The starting design is a 64-residue helical minibinder, and its target is a nucleotide-diphospho-sugar transferase from Agaricomycetes.

Target sequence: MRGLMPDLSRRSNDEPLLHKDYAPRETPAGKRAVVSTLYSNSFAIATAVLGHSARAHNVSARLMLPYLYDRIEPLALCITRAAGWEPIPVPHISPPHNGKDIHDRFKDQYTKLNIWALDKLGIETVVYLDSDTLVRRNFDELFDLPFNFAAVPDVYGDSRGFSLTFNAGVLVLRTSSLVLDDMVQKIKTAAYPLQQAEQAFLNLYYGATAVRLPYAYNANLAIKVRSPEMYQELKHNMRIVHYTMMKPFLSDTMPSTTILTLEEMEVVMTNAELEHEMLYREEAGWWREAYERMMKDIGEQVSTCYSQF

Starting binder: NEELIEEILVAIQTGNEQMLQQLIDDLAKNPDADEIVEENKERLLPEQQGEVKRFERRIAAYRK

Binder helix 2 supplies much of the interface. Its Q18 hydrogen-bonds to the target loop spanning T37 to S40, D25 to target S256, and D26 pairs with target R105. Helix 1 also reaches R105, through E7, while the arginines of helix 4 line the target loop from D252 to P255. All structures and binding outcomes here are computed predictions, not measurements.

## Candidate 1

What is the expected binding outcome of E6P?

Prediction: Probably diminished binding. Binder E6 has no lasting contact with the target, yet with proline there the complex cannot be modelled reliably. Proline lacks a backbone amide hydrogen and may disturb helix 1. The starting design remains the parent sequence, the best so far and the basis for the next swap.

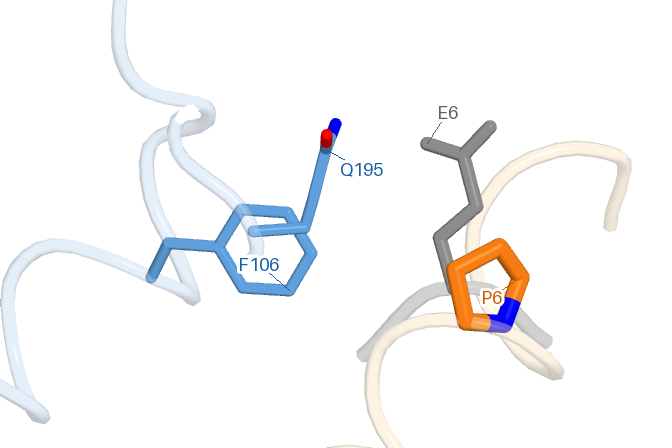
E6P overlaid on the earlier pose near target F106 and Q195, with the old side chain gray, the new one orange and target residues blue. Dashes in these pictures mark polar contacts in a single prediction; only those that persist from model to model count as bonds in the text.

## Candidate 2

What does Q13E do to the strength of the complex?

Prediction: It is expected to strengthen it. Binder Q13, in helix 1, has no steady partner, whereas the similarly sized glutamate forms a salt bridge with target R160, the likely source of the gain. Elsewhere, binder R58 gains hydrogen bonds to the backbone of target S251 and D252, and binder Q21 trades target S42, M254 and S256 for L250. Q13E enters the parent sequence.

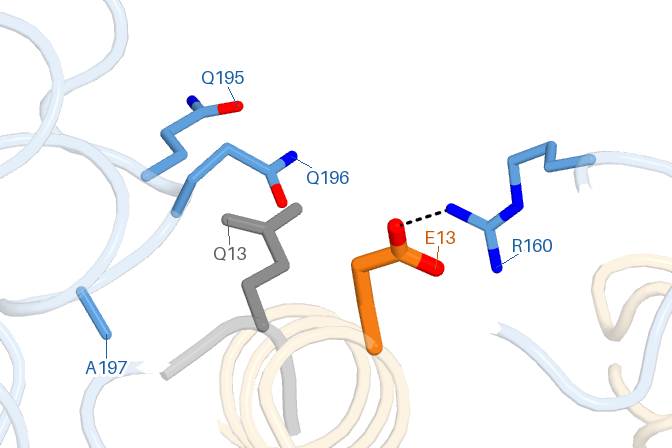
Q13E with target R160, Q195, Q196 and A197.

## Candidate 3

How do Q18L and D25Y together affect complex formation?

Prediction: Complex formation is predicted to be strongly disfavoured. In the parent sequence, Q18 hydrogen-bonds to target S131 and the backbone of T37, Y39 and S40, while D25 bonds to target S256. With both helix 2 residues replaced, no trustworthy binding arrangement emerges. Leucine's side chain cannot hydrogen-bond and tyrosine is much bulkier than aspartate, so either could be responsible. Neither is kept.

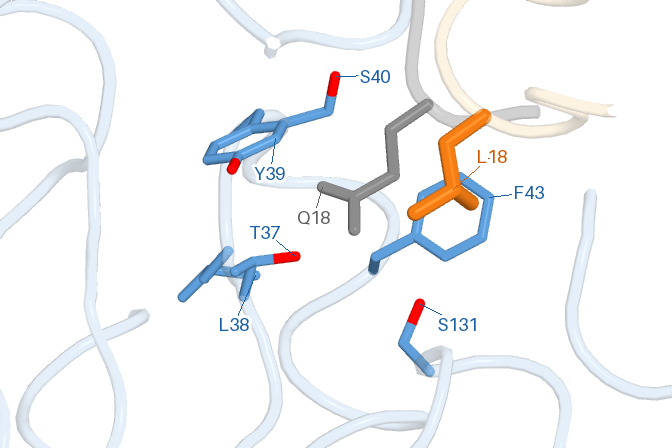
Q18L overlaid on the earlier pose among target T37, Y39, S40, F43 and S131.

## Candidate 4

What is the expected binding outcome of V10I with Q21D?

Prediction: Probably improved binding. In helix 1, binder I10 rests against target Q195 and Q196 just as valine does. In helix 2, position 21 leaves target L250 to hydrogen-bond with S42 and lie against F43 and S256. Binder E17 also gains a salt bridge to target K247, although binder R54 loses its bridge to D252 and binder E7 no longer touches H103. The contacts change more at position 21, but the credit cannot be divided. Both swaps join the parent sequence.

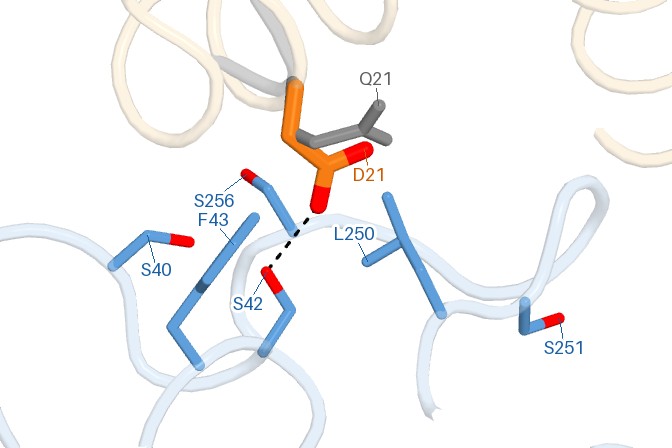
Q21D with target S42, F43, L250 and S256.

## Candidate 5

What does E47D do to the strength of the complex?

Prediction: It weakens the modelled complex. Binder E47, in helix 4, touches target G157 and sits near the like-charged D158. The shorter aspartate lies against D158 instead, keeping the negative charge while perhaps losing useful reach. The parent sequence retains E47.

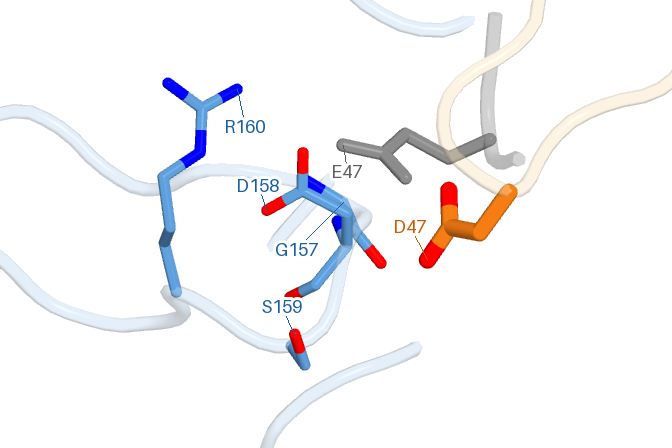
E47D beside target G157, D158, S159 and R160.

## Candidate 6

How does E47V affect complex formation with the target?

Prediction: Complex formation is predicted to be disfavoured. Valine removes the like charge near target D158 but holds no contact of its own, and binder R58 loses touch with target T253. Since aspartate also fares worse, glutamate's length seems to be worth more than its charge costs. The swap is dropped.

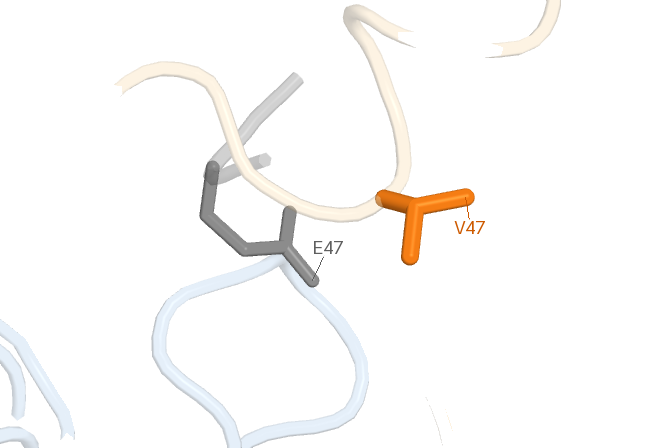
E47V with the old binder overlaid on the new pose and no target residue near enough to draw.

## Candidate 7

What is the expected binding outcome of R58M?

Prediction: Probably greatly diminished binding. Binder R58, in helix 4, hydrogen-bonds to the backbone of target S251 and D252 and leans on T253 and M254. With methionine, the binder's placement becomes uncertain. Methionine is long and flexible but cannot donate those bonds, which suggests that this loop needs arginine's polar tip. R58 stays.

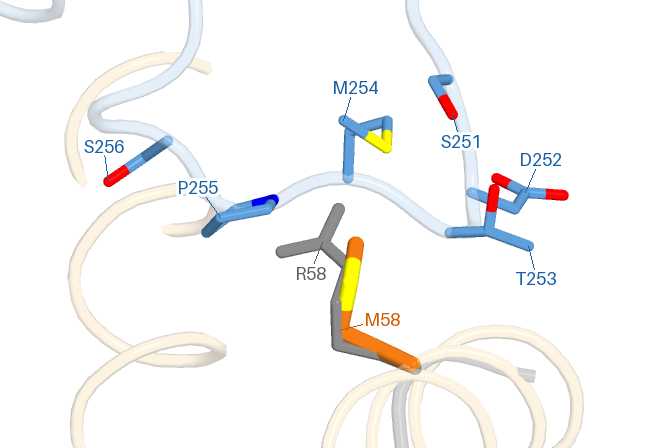
R58M along the target loop from S251 to S256.

## Candidate 8

What does E7K do to the strength of the complex?

Prediction: It is expected to weaken it. Binder E7, in helix 1, forms a salt bridge with target R105. Lysine finds no stable partner, and binder L23 also loses its contact with R105. Placing a positive charge near that arginine plausibly explains both losses. The parent sequence is unchanged.

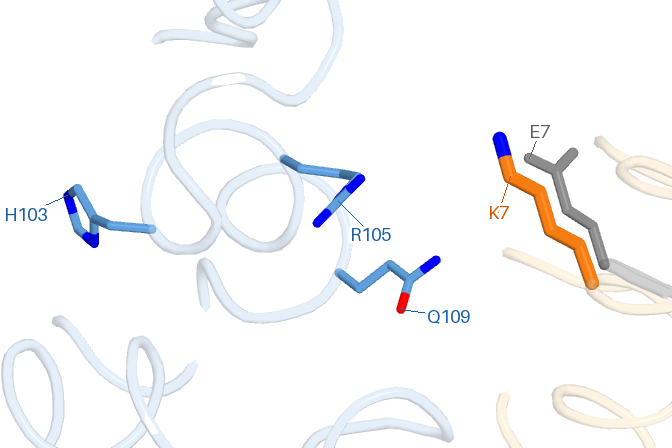
E7K with target H103, R105 and Q109.

## Candidate 9

How does D21N affect complex formation?

Prediction: Complex formation is predicted to be strongly disfavoured. Binder N21 keeps the hydrogen bond to target S42 and the contact with S256, losing only F43. So modest a change does not explain so large a drop. The two side chains are nearly the same shape, so aspartate's charge may matter even without a salt bridge. D21 is retained.

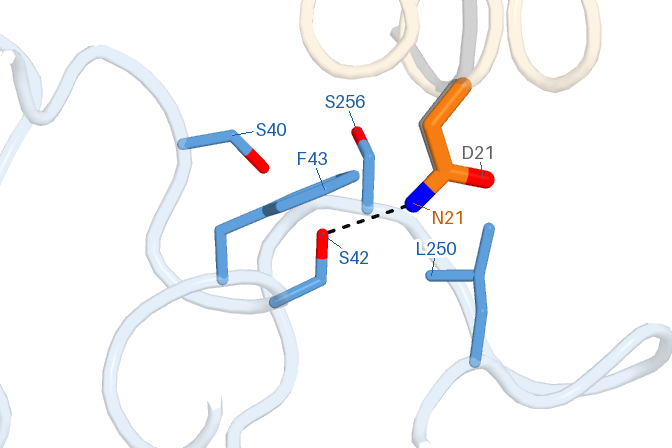
D21N with target S40, S42, F43 and S256.

## Candidate 10

What is the expected binding outcome of E6K with R58W?

Prediction: Probably greatly diminished binding. Binder E6 only grazes target Q195, while R58 bonds to the backbone of target S251 and D252. The double variant cannot be placed on the target with confidence. Losing the arginine is the likelier cause, given R58M, but E6K may contribute. Both swaps are discarded.

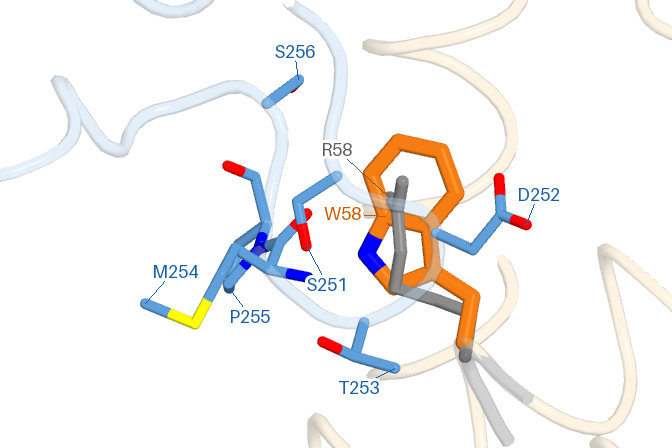
R58W beside target residues S251 to S256.

## Candidate 11

What does R57Q do to the strength of the complex?

Prediction: It weakens the modelled complex severely. Binder R57, in helix 4, lies against target D252 and forms a salt bridge with it. Glutamine still touches D252 and adds T253, but it is neutral, so the charge pair appears to matter more than contact alone. The parent sequence keeps R57.

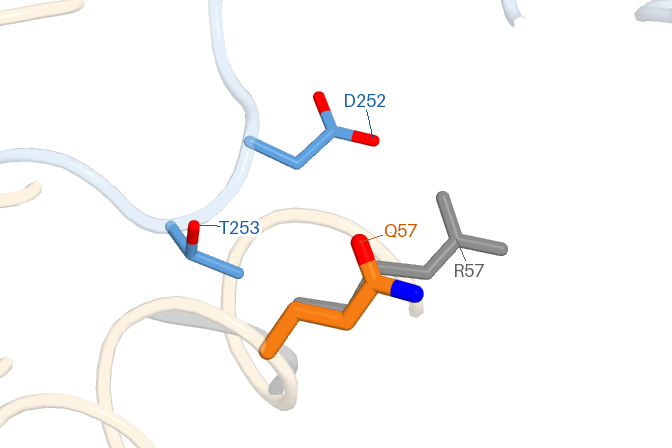
R57Q with target D252 and T253.

## Candidate 12

How does Y62F affect complex formation with the target?

Prediction: Complex formation is predicted to be favoured. Binder Y62, near the end of helix 4, has no consistent contact, whereas phenylalanine settles against target P255. Removing the hydroxyl probably makes the ring a better match for proline's nonpolar surface. Y62F is carried into the parent sequence.

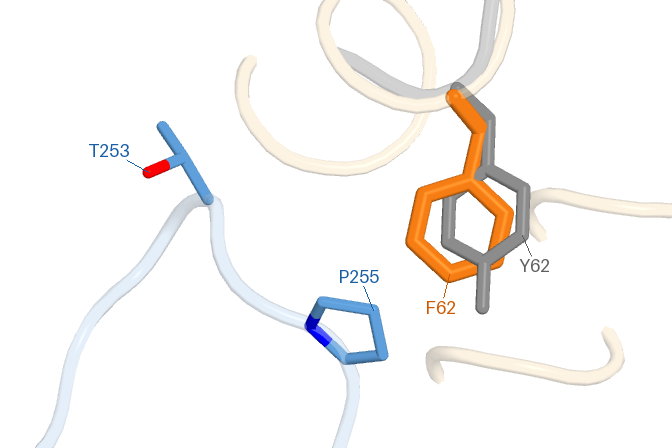
Y62F with target T253 and P255.

## Candidate 13

What is the expected binding outcome of Q22M with E47D?

Prediction: Probably greatly diminished binding. Binder Q22, in helix 2, hydrogen-bonds to the backbone of target Y39. Methionine gives up that bond, while staying against S40 and reaching R105. Binder D47 loses the contact with target G157 and the bond to the D158 backbone that E47 now makes. Both lost backbone bonds may count, and neither swap is kept.

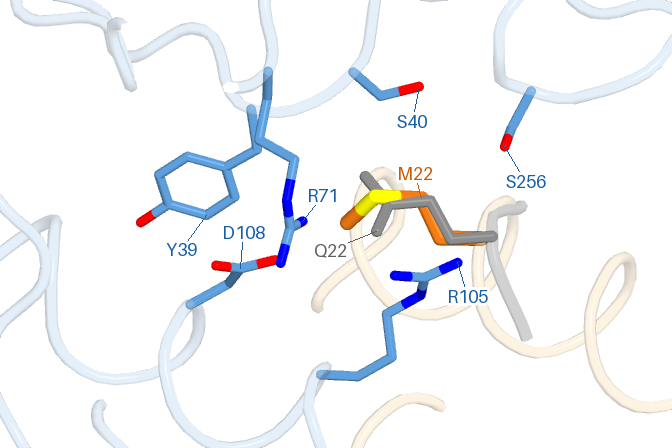
Q22M with target Y39, S40, R71 and R105.

## Candidate 14

What do E17G and E47D do to the strength of the complex?

Prediction: They are expected to weaken it. Binder E17, in helix 2, touches target F43 and pairs with K247, despite the like-charged D132 nearby. Glycine only brushes F43 and K247, and may loosen the helix. Here binder D47 keeps target G157 and the D158 backbone bond, while binder N16 and Q18 gain contacts with target Y39 and L38, respectively. The lost salt bridge is a plausible cost, but E17G is not tested alone. The parent sequence stands.

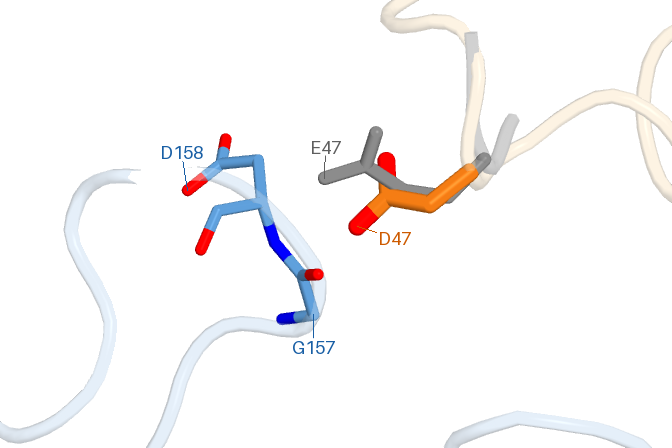
E47D with target G157 and D158.

## Candidate 15

How does E47D alone affect complex formation, now that the parent sequence carries F62?

Prediction: Complex formation is predicted to be disfavoured. Binder D47 remains against the like-charged target D158 but loses the bond to its backbone and the contact with G157. Binder L45 also parts from D158. As in candidate 5, the shorter side chain seems to fit this loop less well, and E47 stays.

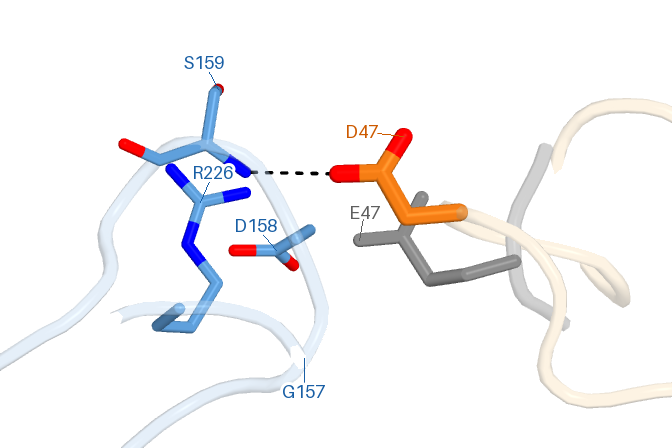
E47D with target G157, D158, S159 and R226.

## What the target wants

The best design is candidate 12, which carries V10I, Q13E, Q21D and Y62F. It is predicted to bind far better than the starting design, with a confidently modelled interface.

Final binder: NEELIEEILIAIETGNEQMLDQLIDDLAKNPDADEIVEENKERLLPEQQGEVKRFERRIAAFRK

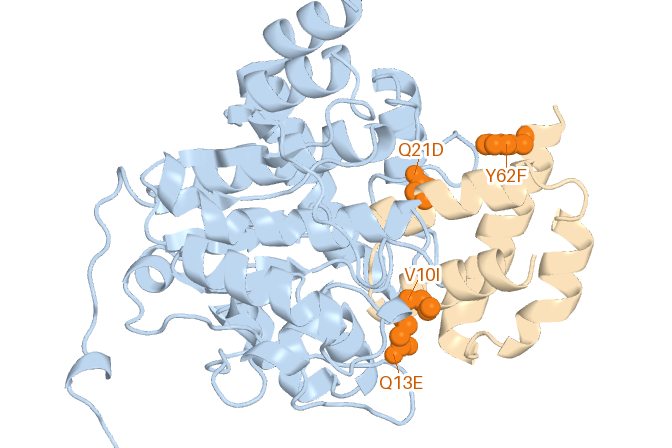
The whole final complex, with the target pale blue, the binder pale orange and side chains that differ from the start as orange spheres.

On binder helix 2, the predictions favour polar side chains that bond to the target: glutamines at 18 and 22 for the backbone around Y39, aspartate at 21 for S42, aspartate at 25 for S256, and glutamate at 17 for K247. Of these, only position 21 is tested by a single swap.

On helix 4, they favour arginines at 57 and 58 for target D252 and the surrounding backbone, phenylalanine at 62 for target P255, and the full length of glutamate at 47. Helix 1 does best with acids: E13 pairs with target R160, and E7 is preferred to lysine, although its bridge to target R105 is not among the final contacts.

The changes to avoid are proline within helix 1, neutral replacements for D21, R57 or R58, and shorter side chains at 47. Trading backbone hydrogen bonds for hydrophobic bulk also fares poorly in these predictions.